# Reshaping a nanobody against a DUF1292 protein

A phenylalanine in a short helix stands out on an otherwise largely acidic and aliphatic face of our target, a DUF1292 domain-containing protein from Bacillota. The binder is a nanobody (VHH). Every structure here is modelled, and every verdict on binding is a prediction drawn from that model, not a measurement.

Target: MDFKSVLPGVKIVKEDETGKEEELFISQNDKIIVETLNGRKIKGDFMQIEYARYTEEDDIVFVHKDENGENEGIPFDTIADICKL

Starting binder: EVQLVESGGGVVQPGRSLRLSCAASGFTISDYSMHWVRQAPGKGLEWIGNINRAGYTNYNPSLKSLVTISRDDSTNTLYLQMNSLRAEDTAIYYCARRPRGGIGGRFGFDYWGKGTLVTVSS

Backbone model:
């Protein structure tokens, strides 16, 4: 078995209001939309999740934004949904 | 059993301040990100803000100058301070708990309080 490519990625398990789970797999540079709890929709390239390993701080989702080419870190606790395009 | 009970709502005049409380039971409030959400008559849910486990806050930018979220770990209580109230702040105010390690439940929260009504009326 030979590897053709290896990309870092994450699995996000989402749960709807009835408790039904949905798995979402995102690799680095995949196009995503992050919807925040205040109604912002941030479209861009997924960069990484920065984990707050040893603190009570929030994990941060980093996105390279389509709208202006800037990077933004979005606290996970403020995210309403993430979708892959 | 997880319960969230809001209190402190009522009728207030425009320009006044009001502090809402959310008493939590069945869990330690500082172990979770805790949120305030409101619903004005005939409108959808509007996120107000949160206080995370470390005590840092995030606010809806449209409300940031008017609200402050805090908690008292010794009484297991979440607070929402609202200042300079306007008629458009009339709503049912809910506290809600963010599940650890995921997005789930109604509007992304697994437990909700019953709500407390705030009416801003001149």
């Amino acid at each position: 078995m030979d590897f053709k490519s290896v990309l870092p990625g994450v699995k996000i398990v989402k749960e709807d209001e009835t408790g039904k789970e949905e798995e979402l797999f995102i690799s680095q540079n995949d196009k995503i939309i992050v919807e925040t709890l205040n109604g912002r929709k941030i479209k861009g390239d997924f960069m990484q999740i920065e984990y707050a390993r040893y603190t009570e701080e929030d994990d941060i989702v980093f996105v390279h934004k389509d709208e202006n080419g800037e990077n933004e870190g979005i606290p996970f606790d403020t995210i309403a949904d993430i979708c892959k395009l | 059993e997880v319960q969230l009970v809001e209190s402190g709502g009522g009728v207030v005049q425009p320009g006044r301040s009001l502090r809402l409380s959310c008493a939590a039971s069945g869990f330690t409030i500082s172990d979770y990100s805790m949120h305030w959400v409101r619903q004005a008559p005939g409108k959808g849910l509007e996120w107000i803000g949160n206080i995370n486990r470390a005590g840092y806050t995030n606010y809806n930018p449209s409300l940031k100058s008017l609200v402050t979220i805090s908690r008292d770990d010794s009484t297991n209580t979440l607070y929402l301070q609202m200042n300079s109230l306007r008629a458009e702040d009339t709503a049912i105010y809910y506290c809600a708990r963010r599940p650890r390690g995921g997005i789930g439940g109604r509007f992304g929260f697994d437990y909700w309080g019953k709500g407390t009504l705030v009416t801003v009326s001149s």

Numbering runs sequentially along each chain, not by an antibody scheme. Substitutions are always in the binder, and the partners they touch are the target's.

## Y56R, N58H, G104L, R106K

Problem: In CDR2, Y56 rests on target E57 and N58 on T78. In CDR3, G104 and R106 graze E15 and E17. Do these substitutions leave binding unchanged?

Solution: No, predicted binding goes up. R56 forms a salt bridge with E57, H58 adds P75, L104 meets E15, and K106 is free. Binder R98 also bridges to D77, so better charge pairing may contribute. This mutant becomes the current lead.

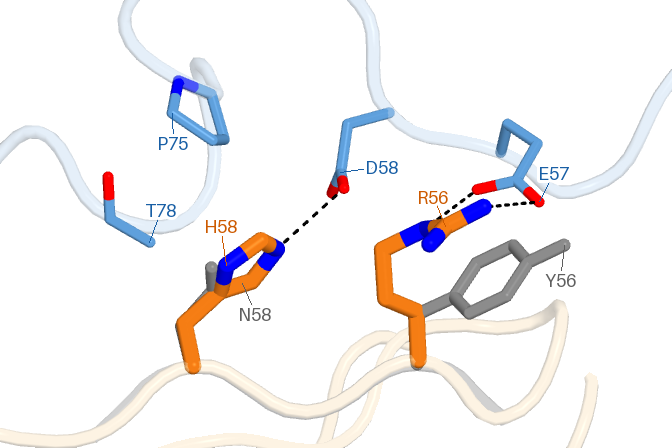
N58H and Y56R near target E57, D58, P75 and T78, with old side chains gray, new ones orange and target residues blue. Dashes in these pictures mark polar contacts in a single prediction; only those that persist from model to model count as bonds in the text.

## N52M, R98N, G102S

Problem: CDR2's N52 hydrogen-bonds to target D58. In CDR3, R98 holds D77 and the backbone of F76 and I79, while G102 brushes V13 and F76. Would you say affinity goes up or down?

Solution: Far down, by prediction, with no reliable pose. Asparagine lacks arginine's reach and charge, one plausible cause.

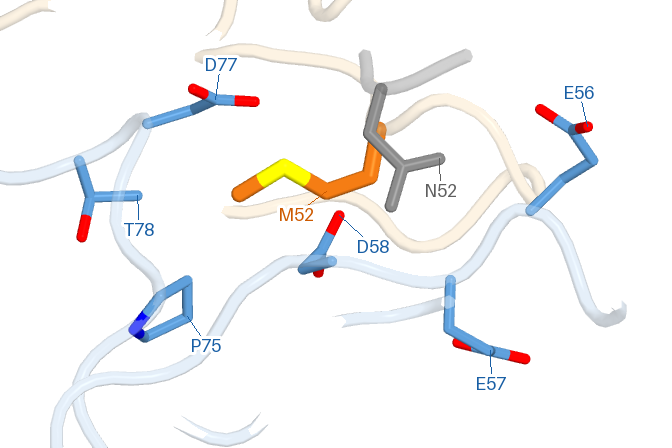
N52M beside target D58, P75 and D77.

## A54G, I103K, F107G

Problem: CDR2's A54 touches target E56 and E57. In CDR3, I103 contacts F76 and the E15 backbone, and F107 leans on L37. Is binding gained or reduced?

Solution: Gained, the model predicts. G54 keeps a backbone bond to E56, K103 bridges to E21, and G107 bonds to E15. Binder G102 and L104 now pair with the V13 backbone, and L104 reaches I12. The loop appears to settle along the target's strand. This mutant becomes the current lead.

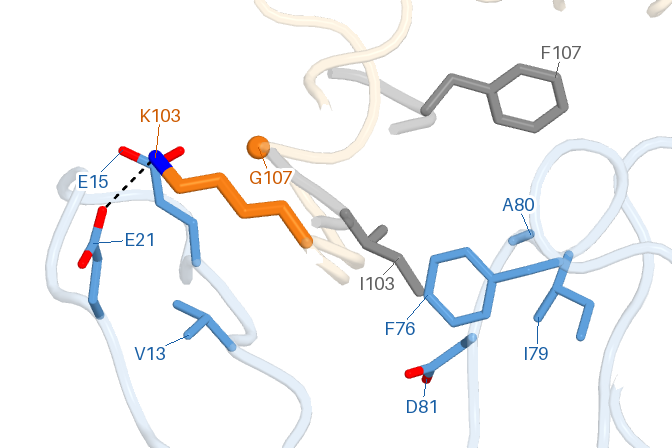
I103K and F107G with target V13, E15 and E21.

## R56Y, H58Y, K106R

Problem: R56 bridges to target E57, H58 bonds to D58, and K106 lies along E15 to E17, bonded to the E15 backbone. What happens to binding?

Solution: It is predicted to deteriorate sharply. Both tyrosines keep surface contact but lose the polar links, and R106 only skims E15 and E17. Packing alone seems a poor replacement on this acidic surface.

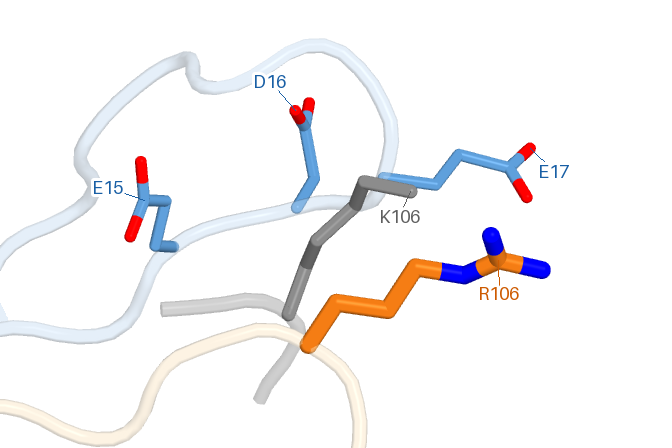
K106R beside target E15, D16 and E17.

## S33R, R53D, R98L

Problem: CDR1's S33 touches target D77, CDR2's R53 bridges to E56, and R98 bridges to D77. Is binding unchanged?

Solution: No, predicted binding falls steeply, and no trustworthy pose emerges. Aspartate may repel E56, and leucine cannot supply R98's side-chain hydrogen bonds.

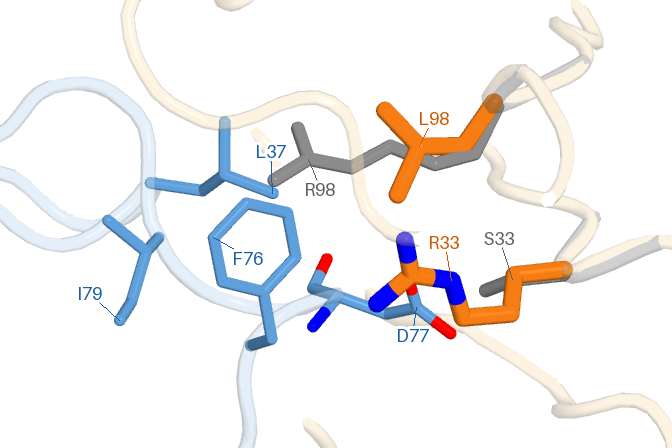
R98L and S33R laid onto the earlier pose, near target F76, D77 and I79.

## R56Y, K103I, L104F, K106R

Problem: R56 and K103 bridge to target E57 and E21. L104 nestles among I12, F76, I79, D81 and I82, and K106 pairs with E15. In your view, does affinity rise or fall?

Solution: Modelled affinity falls a long way. The pose shifts, taking I103 and F104 toward Y51, while Y56 and R106 disengage. Bonds to V13 and E15 vanish, suggesting that the new hydrophobic contacts cannot replace strand pairing.

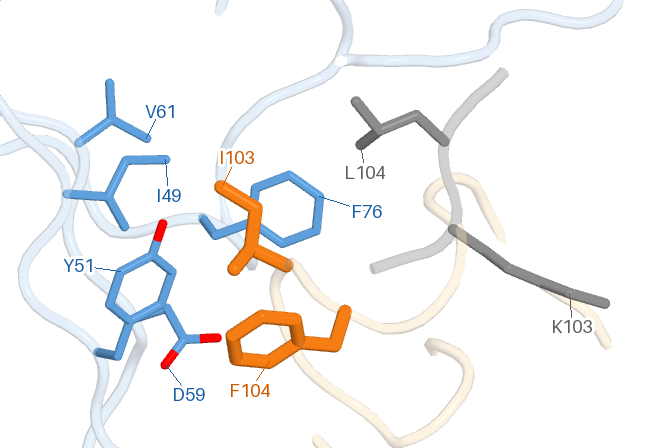
L104F and K103I near target I49, Y51 and F76, with the old binder laid onto the new pose.

## R53Y, K103I, L104F, K106R

Problem: R53 bridges to target E56, while K103, L104 and K106 line the stretch from I12 to E17. Is binding gained or reduced?

Solution: Greatly reduced in the prediction. Y53 touches E56 without a salt bridge, and the three new CDR3 residues make only glancing contacts. R56 is retained this time, which casts suspicion on the shared CDR3 trio.

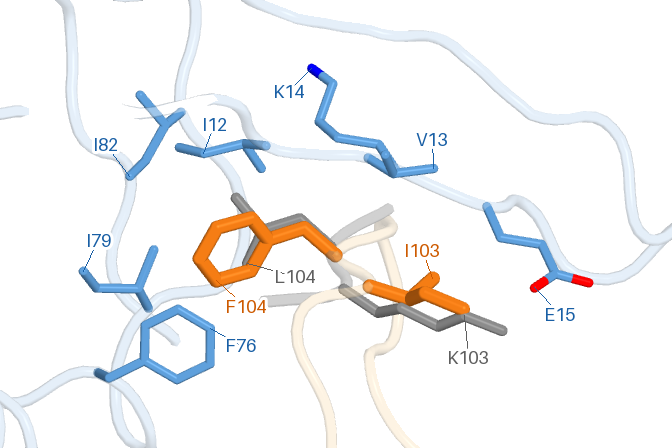
L104F and K103I with target I12, V13, E15 and F76.

## G102P, K103T, F109S

Problem: G102 pairs with the target's V13 backbone, K103 bridges to E21, and CDR3's F109 covers L37. What happens to binding?

Solution: The model expects a large decline. P102 and T103 move to D59, S109 loses L37, and binder R98 loses its bond to F76. Proline has no backbone NH to donate and restricts the loop, which may disrupt strand pairing.

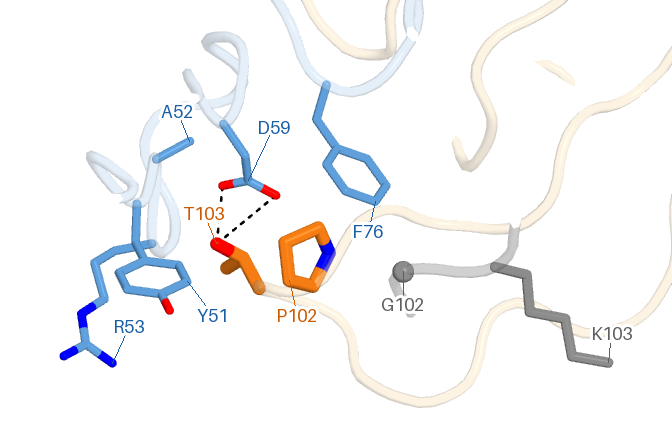
K103T and G102P near target Y51, D59 and F76, with the old binder laid onto the new pose.

## R53T, R56Y, L104I, G107E

Problem: The two arginines bridge to target E56 and E57, L104 occupies the hydrophobic patch around F76, and G107 bonds to E15. Does binding stay the same?

Solution: No, predicted binding goes down. Both bridges disappear, and E107 merely brushes L37. I104 keeps I12, F76 and the V13 bond but loses its other partners. That partial fit may explain why the drop is not steeper.

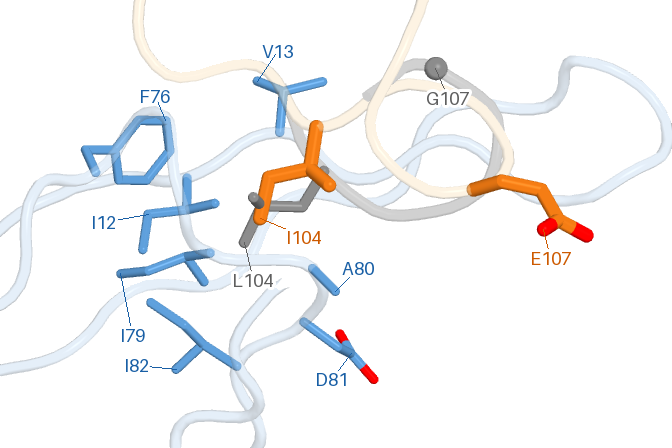
L104I and G107E with target I12, F76, I79 and I82.

## H58N, L104Y, K106R

Problem: H58 contacts target D58, P75 and T78, L104 fills the hydrophobic patch, and K106 pairs with E15. Which way would you expect affinity to move?

Solution: Sharply down, as computed. N58 retains only T78, Y104 only F76, and R106 nothing steady. Tyrosine may be too bulky for leucine's seat, although its effect is not isolated.

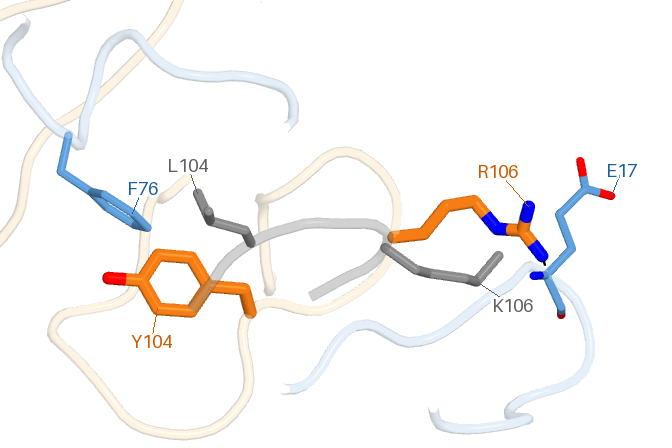
L104Y and K106R near target E17 and F76, with the old binder laid onto the new pose.

## N50R, N52P, L104F

Problem: CDR2's N50 grazes target D77 and T78, N52 bonds to D58, and L104 sits against I12 and F76. Is binding gained or reduced?

Solution: Predicted binding is much reduced, with no dependable pose to explain why. Proline cannot reproduce asparagine's side-chain bond, and the two larger residues may crowd the interface.

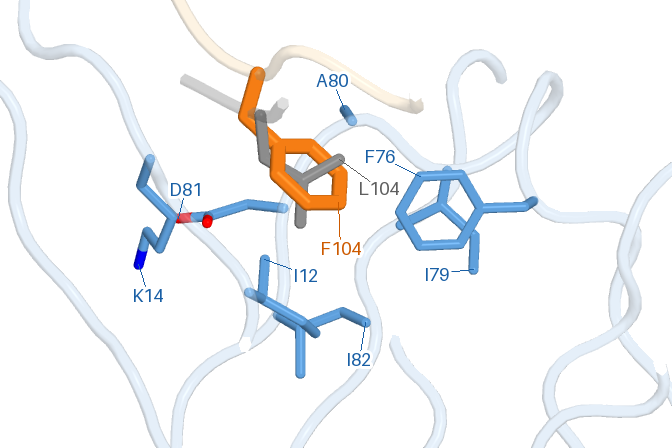
L104F among target I12, F76, I79 and I82.

## G54N, G102Y, G105M

Problem: These glycines, one in CDR2 and two in CDR3, make backbone bonds with target E56, V13 and A80, respectively. What happens to binding?

Solution: It is predicted to improve. Y102 keeps the V13 bond, lies against I12, I49, Y51 and F76, and hydrogen-bonds to D59. N54 bonds to the E57 backbone, M105 touches E15, and binder K103 gains a bridge to E15. Covering more hydrophobic surface plausibly helps, though the three substitutions share the credit. This mutant becomes the current lead.

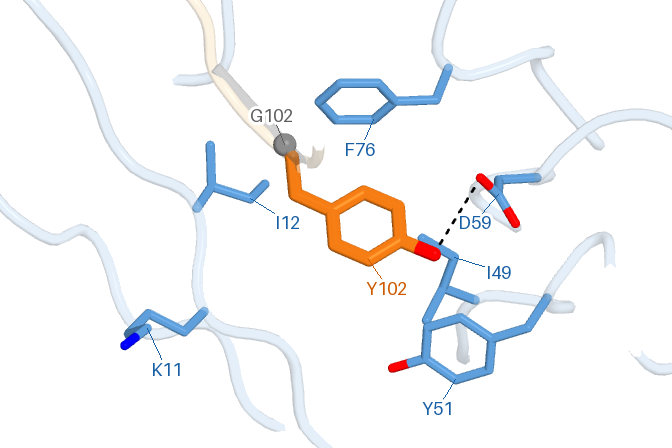
G102Y with target I12, I49, Y51, D59 and F76.

## S33G, H35R, R56T, F109E

Problem: In CDR1, S33 touches target D77, and H35 skims L37 and D77. R56 now bridges to D58, and F109 covers L37. Is binding left unchanged?

Solution: No, predicted binding drops heavily, and the binder cannot be placed with confidence. Threonine cannot form the bridge, and glutamate probably suits L37 poorly.

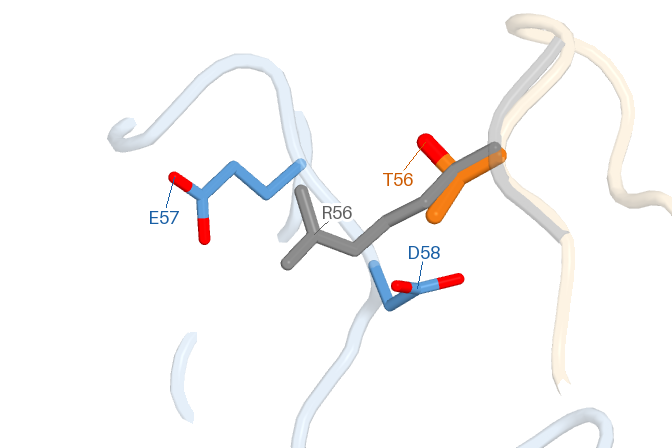
R56T laid onto the earlier pose, beside target E57 and D58.

## R56Y, Y102G, M105G

Problem: R56 bridges to target D58, Y102 covers the surface around I49 and Y51, and M105 touches E15. What is your guess for affinity, up or down?

Solution: Far down in the model. Y56 rests on E56 and E57, G102 keeps only the V13 bond, and G105 hardly reaches E15. Backbone pairing apparently cannot make up for the lost side-chain contacts.

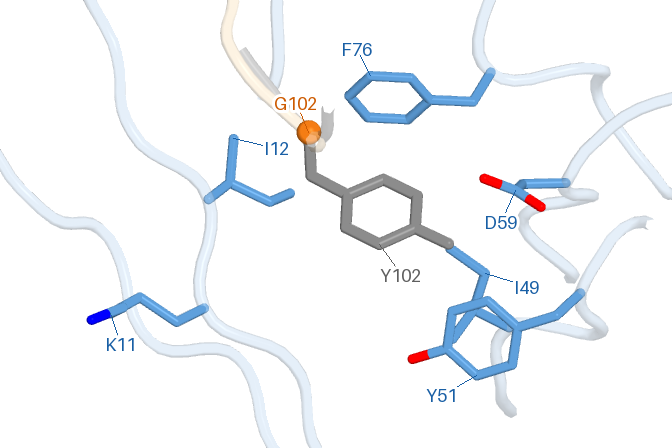
Y102G beside target I49, Y51, D59 and F76.

## N54G, Y102G, K103I, M105G

Problem: N54 bonds to target E57, Y102 spans I12 and Y51, K103 bridges to E15 and E21, and M105 meets E15. Is binding gained or reduced?

Solution: Strongly reduced, by prediction. G54 regains its E56 bond, but G102, I103 and G105 scarcely engage. Even the binder's unchanged L104 loses I12, V13 and F76, suggesting that its neighbours hold it in place.

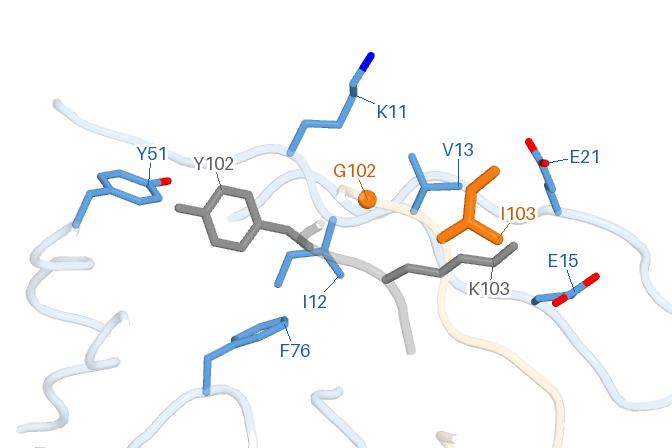
Y102G and K103I with target V13, E15, E21 and Y51.

## N54S, R56K, Y102V

Problem: N54 bonds to target E57, R56 bridges to D58, and Y102 combines hydrophobic packing with a bond to D59. What happens to binding?

Solution: Predicted binding stays about level, and the current lead is kept. S54 bonds to E56, and K56 only grazes D58. V102 loses D59 but retains I12, I49, Y51, F76 and the V13 bond. Packing there seems to matter more than the hydroxyl, and the R56 bridge looks dispensable in this combination.

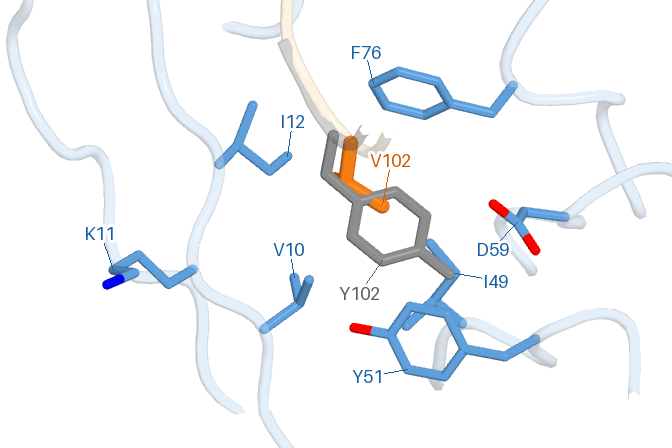
Y102V with target I12, I49, Y51 and F76.

## H58N, Y102G, L104K, K106R

Problem: H58 bonds to target D58, Y102 and L104 both touch I12 and F76, and K106 pairs with E15. Do these substitutions leave binding unchanged?

Solution: No, predicted binding plunges, with no credible pose. Removing the ring and putting a charge into the hydrophobic patch are both likely costs.

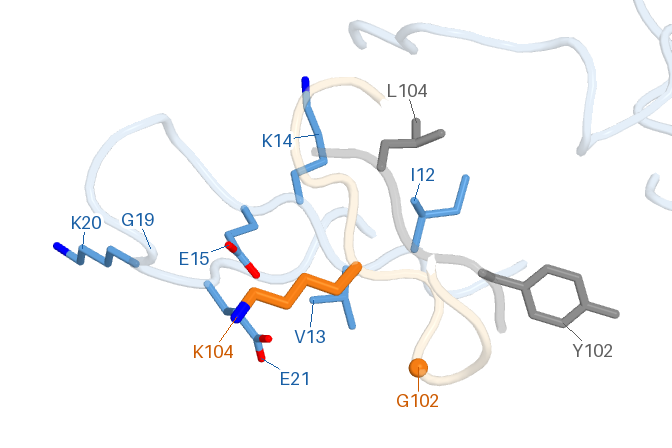
L104K and Y102G laid onto the earlier pose, near target I12, V13 and E15.

## The resulting design

The best design carries G54N (originally alanine), Y56R, N58H, G102Y, I103K, G104L, G105M, R106K and F107G. It is predicted to bind far better than the start, with a confidently modelled interface.

Final binder: EVQLVESGGGVVQPGRSLRLSCAASGFTISDYSMHWVRQAPGKGLEWIGNINRNGRTHYNPSLKSLVTISRDDSTNTLYLQMNSLRAEDTAIYYCARRPRGYKLMKGGFDYWGKGTLVTVSS

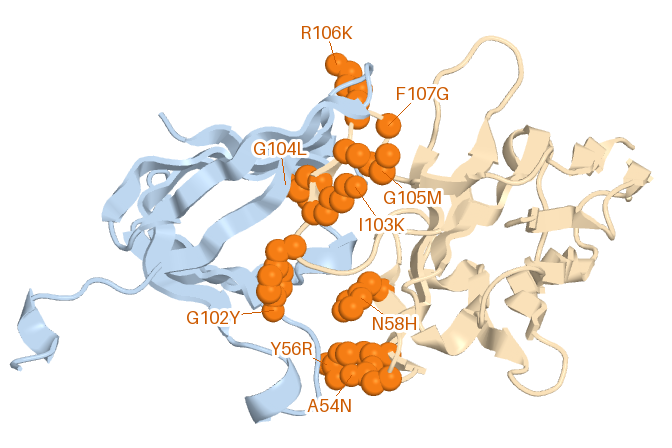
The whole complex, with the target pale blue, the binder pale orange and side chains that differ from the start as orange spheres.

## What this target wants

The predictions favor a CDR3 whose backbone pairs with target V13 and E15 while its side chains cover the patch around I12 and F76. That means leucine at binder position 104 and tyrosine or valine at 102, with K103 facing the glutamates and K106 following the strand.

Elsewhere they favor binder R98 against the target's helix, F109 over L37, hydrogen bonding from N52 and H58 to target D58, and a positive residue at binder position 56.

They disfavor aromatic or charged residues at 104, proline or a return to glycine at 102, and stripping positive charge from the interface. Because every mutant combines substitutions, each of these single-position preferences remains an inference.